# Tuning a nanobody against a YozE SAM-like domain

The target is a YozE SAM-like domain-containing protein: MNFYNYMMKNHLNEKSPRGDLARDMKEDRDFPKNKTGKFKGWKRLIKNYLESQGACYDCMMTFEEAWKEYENCERKRLNLPLLKE

The starting binder is a nanobody (VHH): QVQLVESGGGVVQPGRSLRLSCAASGFTLSSYAMGWYRQAPGKQRELVASISPFSGSTNYADSVKGRFTISRDNSKNTMYLQMNSLKPEDTAVYYCAKAASMYSDLEFAYWGQGTQVTVSS

Co-folded model of the target and the binder:
């Protein structure tokens, strides 16, 4: 599952900054949507996209936290070691 | 289902004060850049004050600096504009505005219905 679909499935209706991010991603036709399992490369691509759009520090922190959750969820499904705190 | 509802407008004498409220629903108010705009008859809509997402850093038009204060109460999901020392030239319809997305820089896309402020003798 890619990060975009993870956010649509799990956070689209959440009343929180993470939910706000998910809903804004849904309305953003240019948001990078990819089917890769390459975590580091895709995280960097999405991070660069958000920064290019003017994301503030706290929006980036919201993204970082959501990405960590997503990556650990995928690592668990793939029987890989989880990310350290 | 983004909704912005302004209130607190009215008719007041010069030198008096008003407090405008913008009740927000459908989103977390502190996640977005928010602003107060005003439009006087025959004029373009102009930014009066803005508040940044999360940190809450404020910015003001030169014409209102020292007289107007933007604030928010995140527990009530409500933004305010305290307007002191009102002048006839402050007469306008005041609108609250929400940024298009959490990561959009200064692109306001959602607007309230507006509340009339009239300052006259």
């Amino acid at each position: 599952m890619n990060f975009y679909n993870y956010m649509m499935k799990n956070h689209l209706n959440e009343k929180s900054p993470r939910g706000d991010l998910a809903r804004d991603m849904k309305e953003d036709r240019d948001f990078p949507k990819n089917k890769t399992g390459k975590f580091k490369g895709w995280k960097r691509l999405i991070k660069n996209y958000l920064e290019s759009q003017g994301a503030c520090y706290d929006c980036m922190m919201t993204f970082e936290e959501a990405w960590k959750e997503y990556e650990n969820c995928e690592r668990k499904r793939l029987n890989l070691p989880l990310l350290k705190e | 289902q983004v909704q912005l509802v302004e209130s607190g407008g009215g008719v007041v004498q010069p030198g008096r004060s008003l407090r405008l409220s913008c009740a927000a629903s459908g989103f977390t108010l502190s996640s977005y850049a928010m602003g107060w705009y005003r439009q006087a008859p025959g004029k373009q809509r102009e930014l009066v004050a803005s508040i940044s997402p999360f940190s809450g850093s404020t910015n003001y038009a030169d014409s209102v600096k020292g007289r107007f204060t933007i604030s928010r109460d995140n527990s009530k999901n409500t933004m305010y504009l305290q307007m002191n020392s009102l002048k006839p030239e402050d007469t306008a319809v005041y609108y609250c505005a929400k940024a298009a997305s959490m990561y959009s820089d200064l692109e306001f896309a959602y607007w309230g219905q507006g509340t009339q402020v009239t300052v006259s003798s």

The site has two sides. One runs from the target's S16 to F31 and carries the acidic residues D20, D24, E27 and D28. The other runs from its Y49 to T62, two helical stretches joined by a short loop at G54 to C56. The nanobody sets CDR1 against the first side, CDR2 against the second and CDR3 across both. Numbering is sequential along each chain and follows no antibody scheme. Every structure and every effect on binding described here is computed, not measured.

## The loops spanning the site

The first mutant combines S55F and Y103N. The binder's S55, in CDR2, only grazes the target's D58. Y103, in CDR3, lies against the target's L21, D28, L50, Q53, A55 and C59 and hydrogen bonds to D28. The mutant comes out far behind the starting design in the prediction, with no reliable bound arrangement, so the start remains the incumbent, the best design so far. Asparagine probably cannot fill the space left by the ring, but the two mutations cannot be judged separately here.

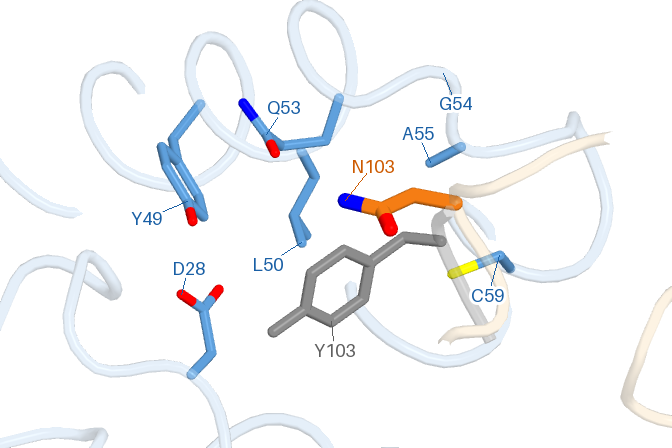
Y103N is overlaid on the earlier design's pose near the target's D28, L50, Q53 and C59, with the old side chain gray, the new one orange and target residues blue. Only one of the repeated predictions is pictured each time, with dashes for its possible hydrogen bonds; the text counts only contacts that most of the models share.

Next come S31T and M102P. In CDR1, S31 touches and hydrogen bonds to the target's D20. In CDR3, M102 reaches the target's P17, D20, L21, C59 and T62, and its backbone hydrogen bonds to D24. The prediction puts this pair far behind, and no trustworthy complex emerges. Threonine keeps a hydroxyl, whereas proline has neither methionine's reach nor a backbone NH, which makes it the likelier cause.

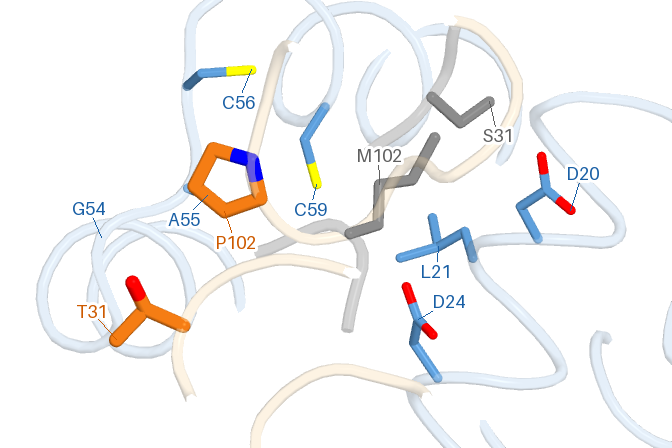
M102P and S31T are shown with the target's D20, L21, D24 and C59.

S101L and D105P both fall in CDR3, where S101 rests against the target's D24 and D105 just brushes its G54. This mutant comes out ahead in the prediction and becomes the incumbent, carrying both mutations forward. L101 still meets D24, P105 now sits against G54, and the binder's Y103 gains a main-chain hydrogen bond with the backbone of that glycine. Proline may steady the loop, and shedding a negative charge may help near an acidic site, but leucine could also contribute.

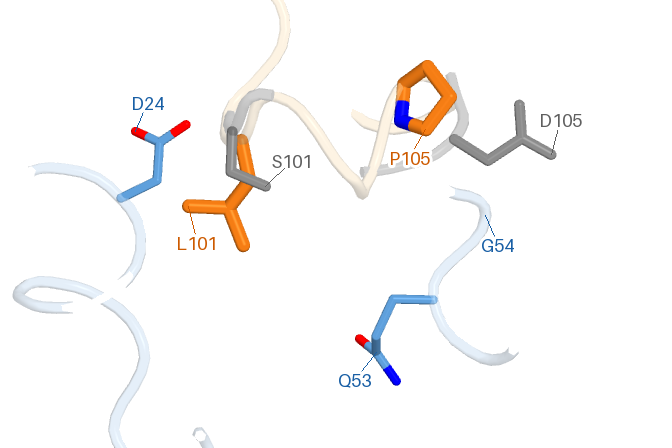
S101L and D105P appear beside the target's D24, Q53 and G54.

## CDR1 and the acidic helix

S31M and Y32T change neighbouring residues of CDR1. S31 hydrogen bonds to the target's D20, while Y32 lies across D20 and D24 and hydrogen bonds to the latter. In the prediction, the pair falls far behind the incumbent and cannot be placed with confidence. Methionine has no hydroxyl and threonine is much shorter than tyrosine, so both side-chain links to the aspartates may be lost.

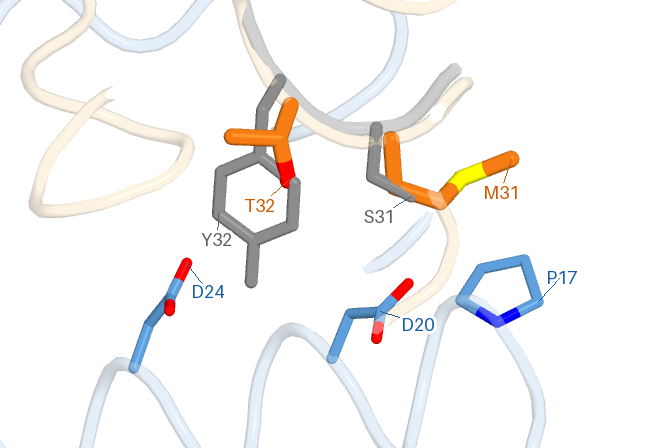
S31M and Y32T are drawn with the target's P17, D20 and D24.

Y32W alters only the tyrosine that covers the target's D20 and D24 and bonds to D24. It comes out far behind in the prediction, without a dependable binding mode. An aromatic ring alone appears insufficient here: the indole is bulkier, and its NH would probably not sit where the tyrosine hydroxyl does.

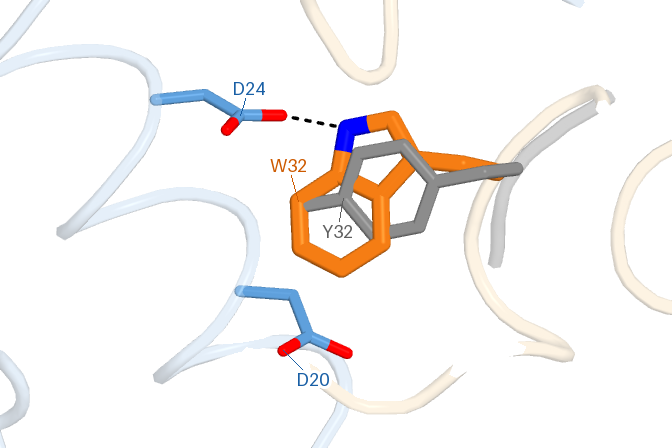
Y32W is shown next to the target's D20 and D24.

## The middle of CDR3 and its neighbours

M102P is now made alone, replacing the side chain that touches the target's P17, D20, L21 and C59 in the incumbent, at a position whose backbone bonds to D24. The mutant lands far behind in the prediction, and its placement is uncertain. Proline is therefore damaging without any help from S31T, probably because it gives up both the nonpolar contacts and the backbone donor.

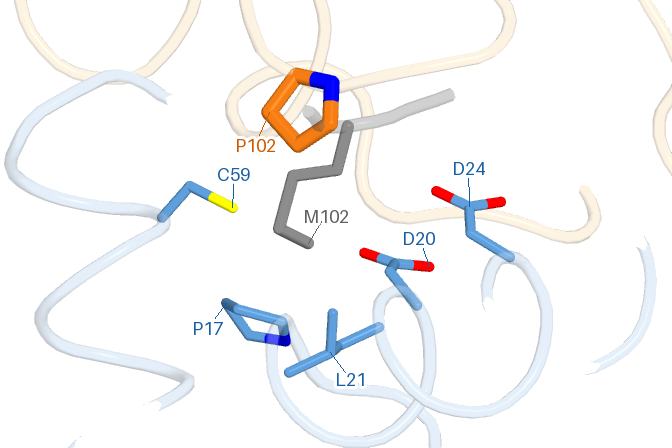
M102P is laid onto the earlier design's pose among the target's P17, D20, L21, D24 and C59.

Y103F removes a single hydroxyl. The incumbent's tyrosine contacts the target's L21, D28, L50, Q53, A55 and C59, hydrogen bonds to D28, and pairs its backbone with those of G54 and A55. Phenylalanine comes out behind in the prediction. The ring keeps most of its neighbours and the backbone bond to A55, and adds contacts with the target's D24 and F31, but it loses C59 and the bonds to D28 and G54. The ring seems sufficient to seat the loop, with the hydroxyl adding a useful polar anchor.

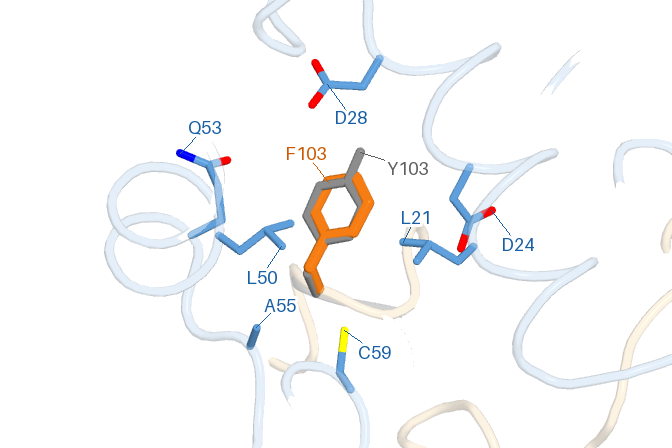
Y103F is seen with the target's L21, D24, D28, L50, Q53 and A55.

M102Y puts an aromatic ring in place of the methionine lying among the target's P17, D20, L21 and C59. The prediction leaves it far behind, with no convincing docked structure. Tyrosine retains the backbone NH that could bond to D24, so the side chain itself seems to matter. A slim, flexible thioether probably fits where a broad, rigid ring does not.

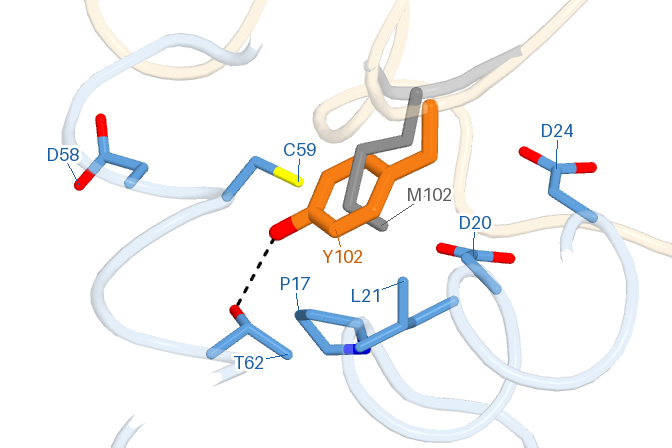
M102Y is drawn among the target's P17, D20, L21, D24, C59 and T62.

Y32F and F54V act on the flanking loops. Y32 covers the target's D20 and D24 and bonds to D24, while the binder's F54, in CDR2, leans on the target's P17, C56 and D58. Together they come out far behind in the prediction, and the complex is too uncertain to read. One mutation removes a hydrogen bond donor and the other shrinks a nonpolar surface, so either or both could be responsible.

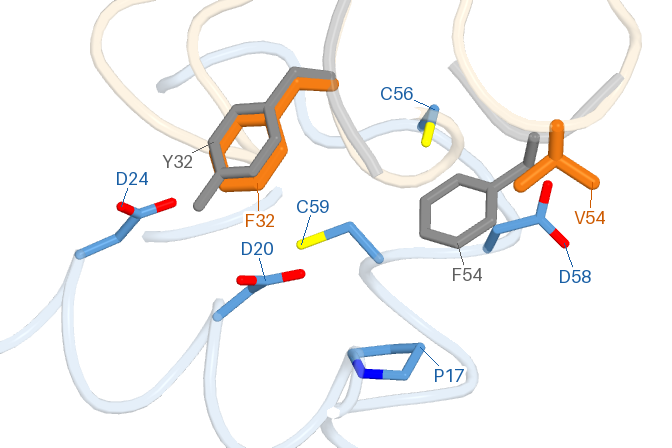
F54V and Y32F appear with the target's P17, D20, D24, C56 and D58.

Y103N, this time by itself, replaces the ring that lies between the target's L21, L50, Q53 and A55 and bonds to D28. This mutant trails far behind in the prediction and finds no reliable position on the target. Set beside the smaller penalty for phenylalanine, that suggests the bulk of the ring is central and that a short polar group is no substitute.

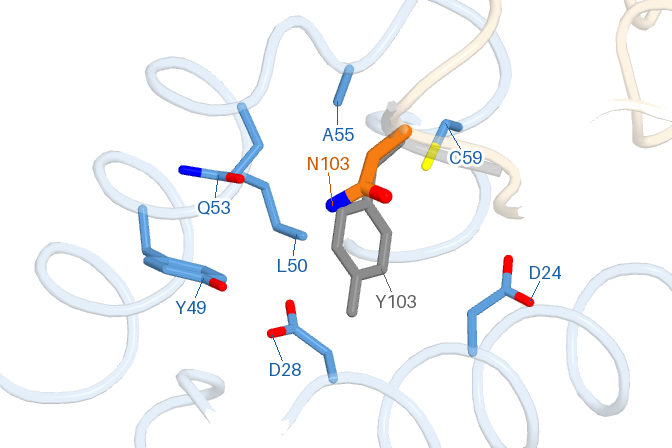
Y103N is shown with the target's D24, D28, L50, Q53, A55 and C59.

L101Q is then paired with Y103F. The leucine rests on the target's D24, and the tyrosine bridges both sides of the site and bonds to D28. In the prediction the double mutant is far behind, with no well-defined complex. Since Y103F alone costs less, glutamine appears to add to the loss, at least in this combination, though there are no dependable contacts to show why.

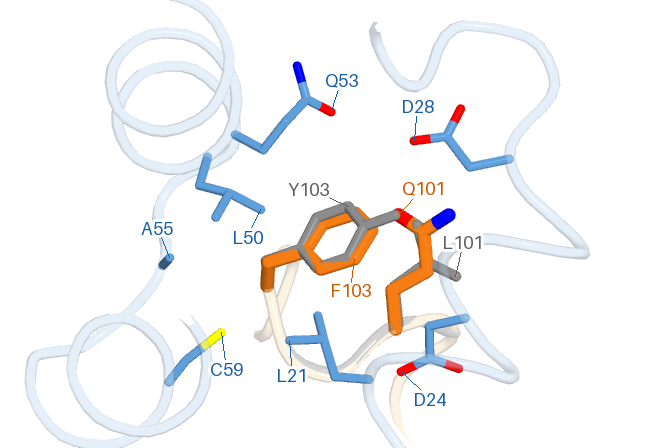
Y103F and L101Q are drawn beside the target's L21, D24, D28, L50 and Q53.

L101H and E107V also lie in CDR3. L101 touches only the target's D24, and E107 makes no consistent contact with the target. The pair comes out ahead in the prediction, and both mutations pass into the new incumbent. H101 reaches D28 as well as D24, while V107 still has no steady partner. The binder's Y103 picks up contacts with the target's D24 and F31 and a hydrogen bond to the D24 backbone, but gives up its backbone bond with G54. Histidine, a polar ring that can donate hydrogen bonds, plausibly suits this acidic patch. Removing the glutamate might also ease long-range repulsion, so neither mutation can take sole credit.

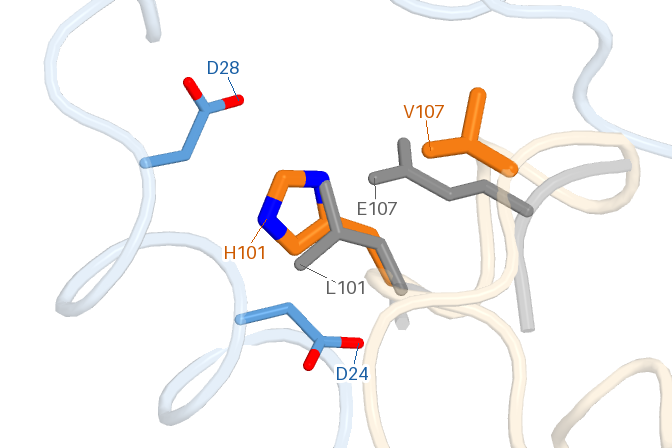
The L101H and E107V mutant is shown with the target's D24 and D28.

## Around the target's P17 and its short loop

F54H and M102H replace two nonpolar residues with histidine. The binder's F54 meets the target's P17, C56 and D58, and M102 meets its P17, D20, L21 and C59, with a backbone bond to D24. The prediction places this mutant far behind and yields no credible bound structure. Polar rings probably match these partly hydrophobic surfaces poorly, although the share of each mutation is unknown.

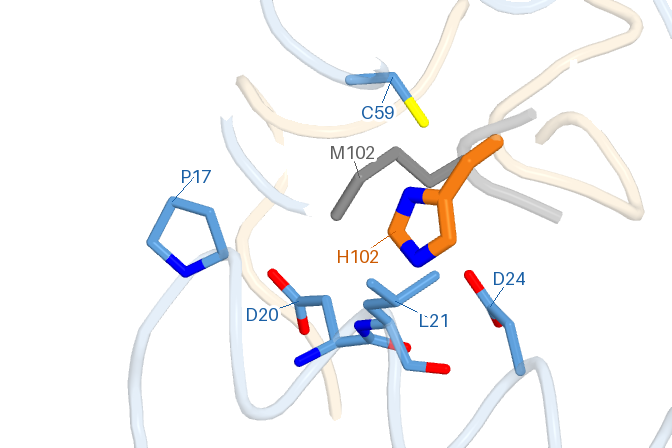
M102H is superimposed on the earlier design's pose near the target's P17, D20, L21, D24 and C59.

S31V exchanges the CDR1 serine that hydrogen bonds to the target's D20 for a small, branched hydrocarbon. Valine comes out ahead in the prediction and joins the incumbent. The hydrogen bond goes, but V31 lies against both D20 and P17. Meanwhile the binder's F54 trades the target's P17 for C59, and H101 gains a hydrogen bond to the target's E27. Covering the proline, along with these adjustments, seems to be worth more than the serine's bond.

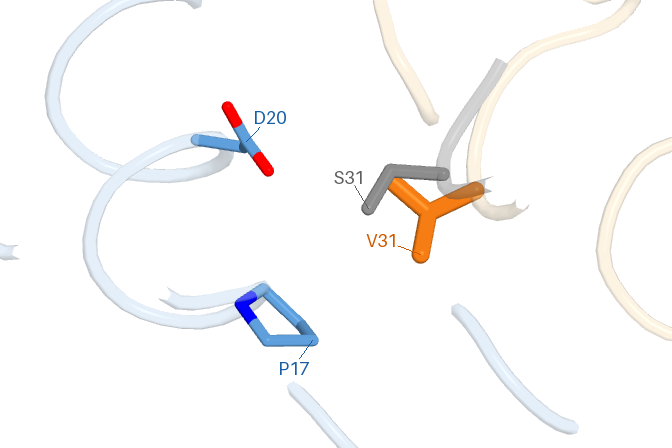
S31V appears beside the target's P17 and D20.

V31S with S104P restores the serine where valine touches the target's P17 and D20, and changes a CDR3 residue that only skims the target's Q53. The combination drops far behind in the prediction, with no secure placement. Undoing S31V should cost something, but the size of the loss suggests that proline adds to it, perhaps by constraining the backbone right beside Y103.

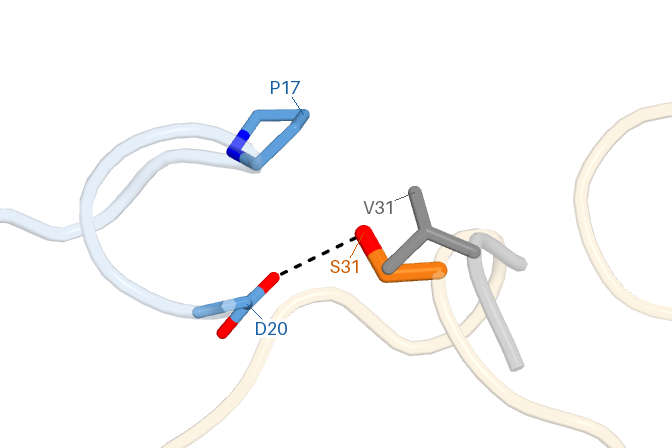
V31S is drawn with the target's P17 and D20.

F54V, now alone, shortens the CDR2 side chain that lies on the target's C56, D58 and C59. It comes out far behind in the prediction. Of those partners, valine keeps only D58. The binder's P53 and Y103 pick up C56 and C59 respectively, but V31 loses the target's D20, H101 its bond to E27, and Y103 its contact with the target's F31. The spread of these changes suggests that the phenyl ring helps orient the whole nanobody.

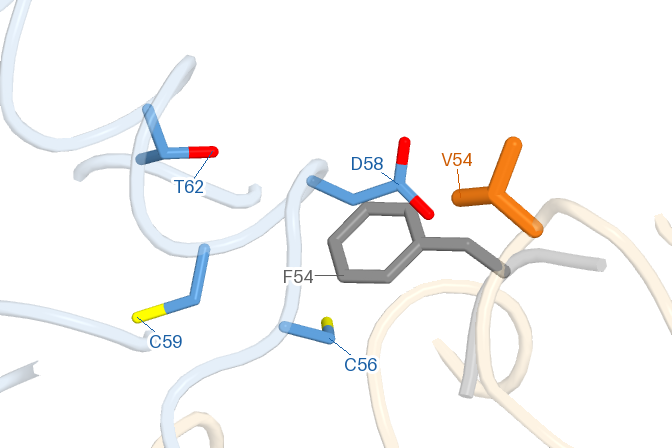
F54V is shown against the target's C56, D58, C59 and T62.

## The whole interface

The best design overall carries S31V, S101H, D105P and E107V, and it comes out far ahead of the start in the prediction, with a confidently modelled interface.

Its sequence is: QVQLVESGGGVVQPGRSLRLSCAASGFTLSVYAMGWYRQAPGKQRELVASISPFSGSTNYADSVKGRFTISRDNSKNTMYLQMNSLKPEDTAVYYCAKAAHMYSPLVFAYWGQGTQVTVSS

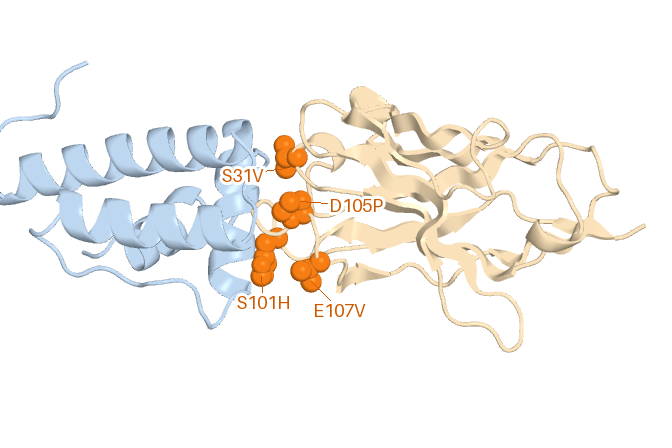
The final complex has the target in pale blue and the binder in pale orange, with side chains that differ from the start as orange spheres.

The predictions favor a binder built around M102 and Y103, which each span the two sides of the site. Position 102 wants a slender, flexible, nonpolar side chain and a backbone NH for the target's D24. Position 103 wants an aromatic ring, preferably with a hydroxyl for the target's D28. On the flanks, the predictions favor tyrosine at 32, over the target's D20 and D24, and phenylalanine at 54, over its C56, D58 and C59. The binder's T28 also hydrogen bonds to D20, but is never varied.

The predicted gains lie around this core. Valine at 31 suits the target's P17, and it is the only gain isolated by a single mutation. Histidine at 101 facing the acidic residues, proline at 105 against the target's G54, and valine in place of glutamate at 107 are each favored as part of a pair. The changes to avoid, on these predictions, are proline or a bulky ring at 102, a short polar residue at 103, tryptophan at 32, a side chain as small as valine at 54, and probably proline at 104.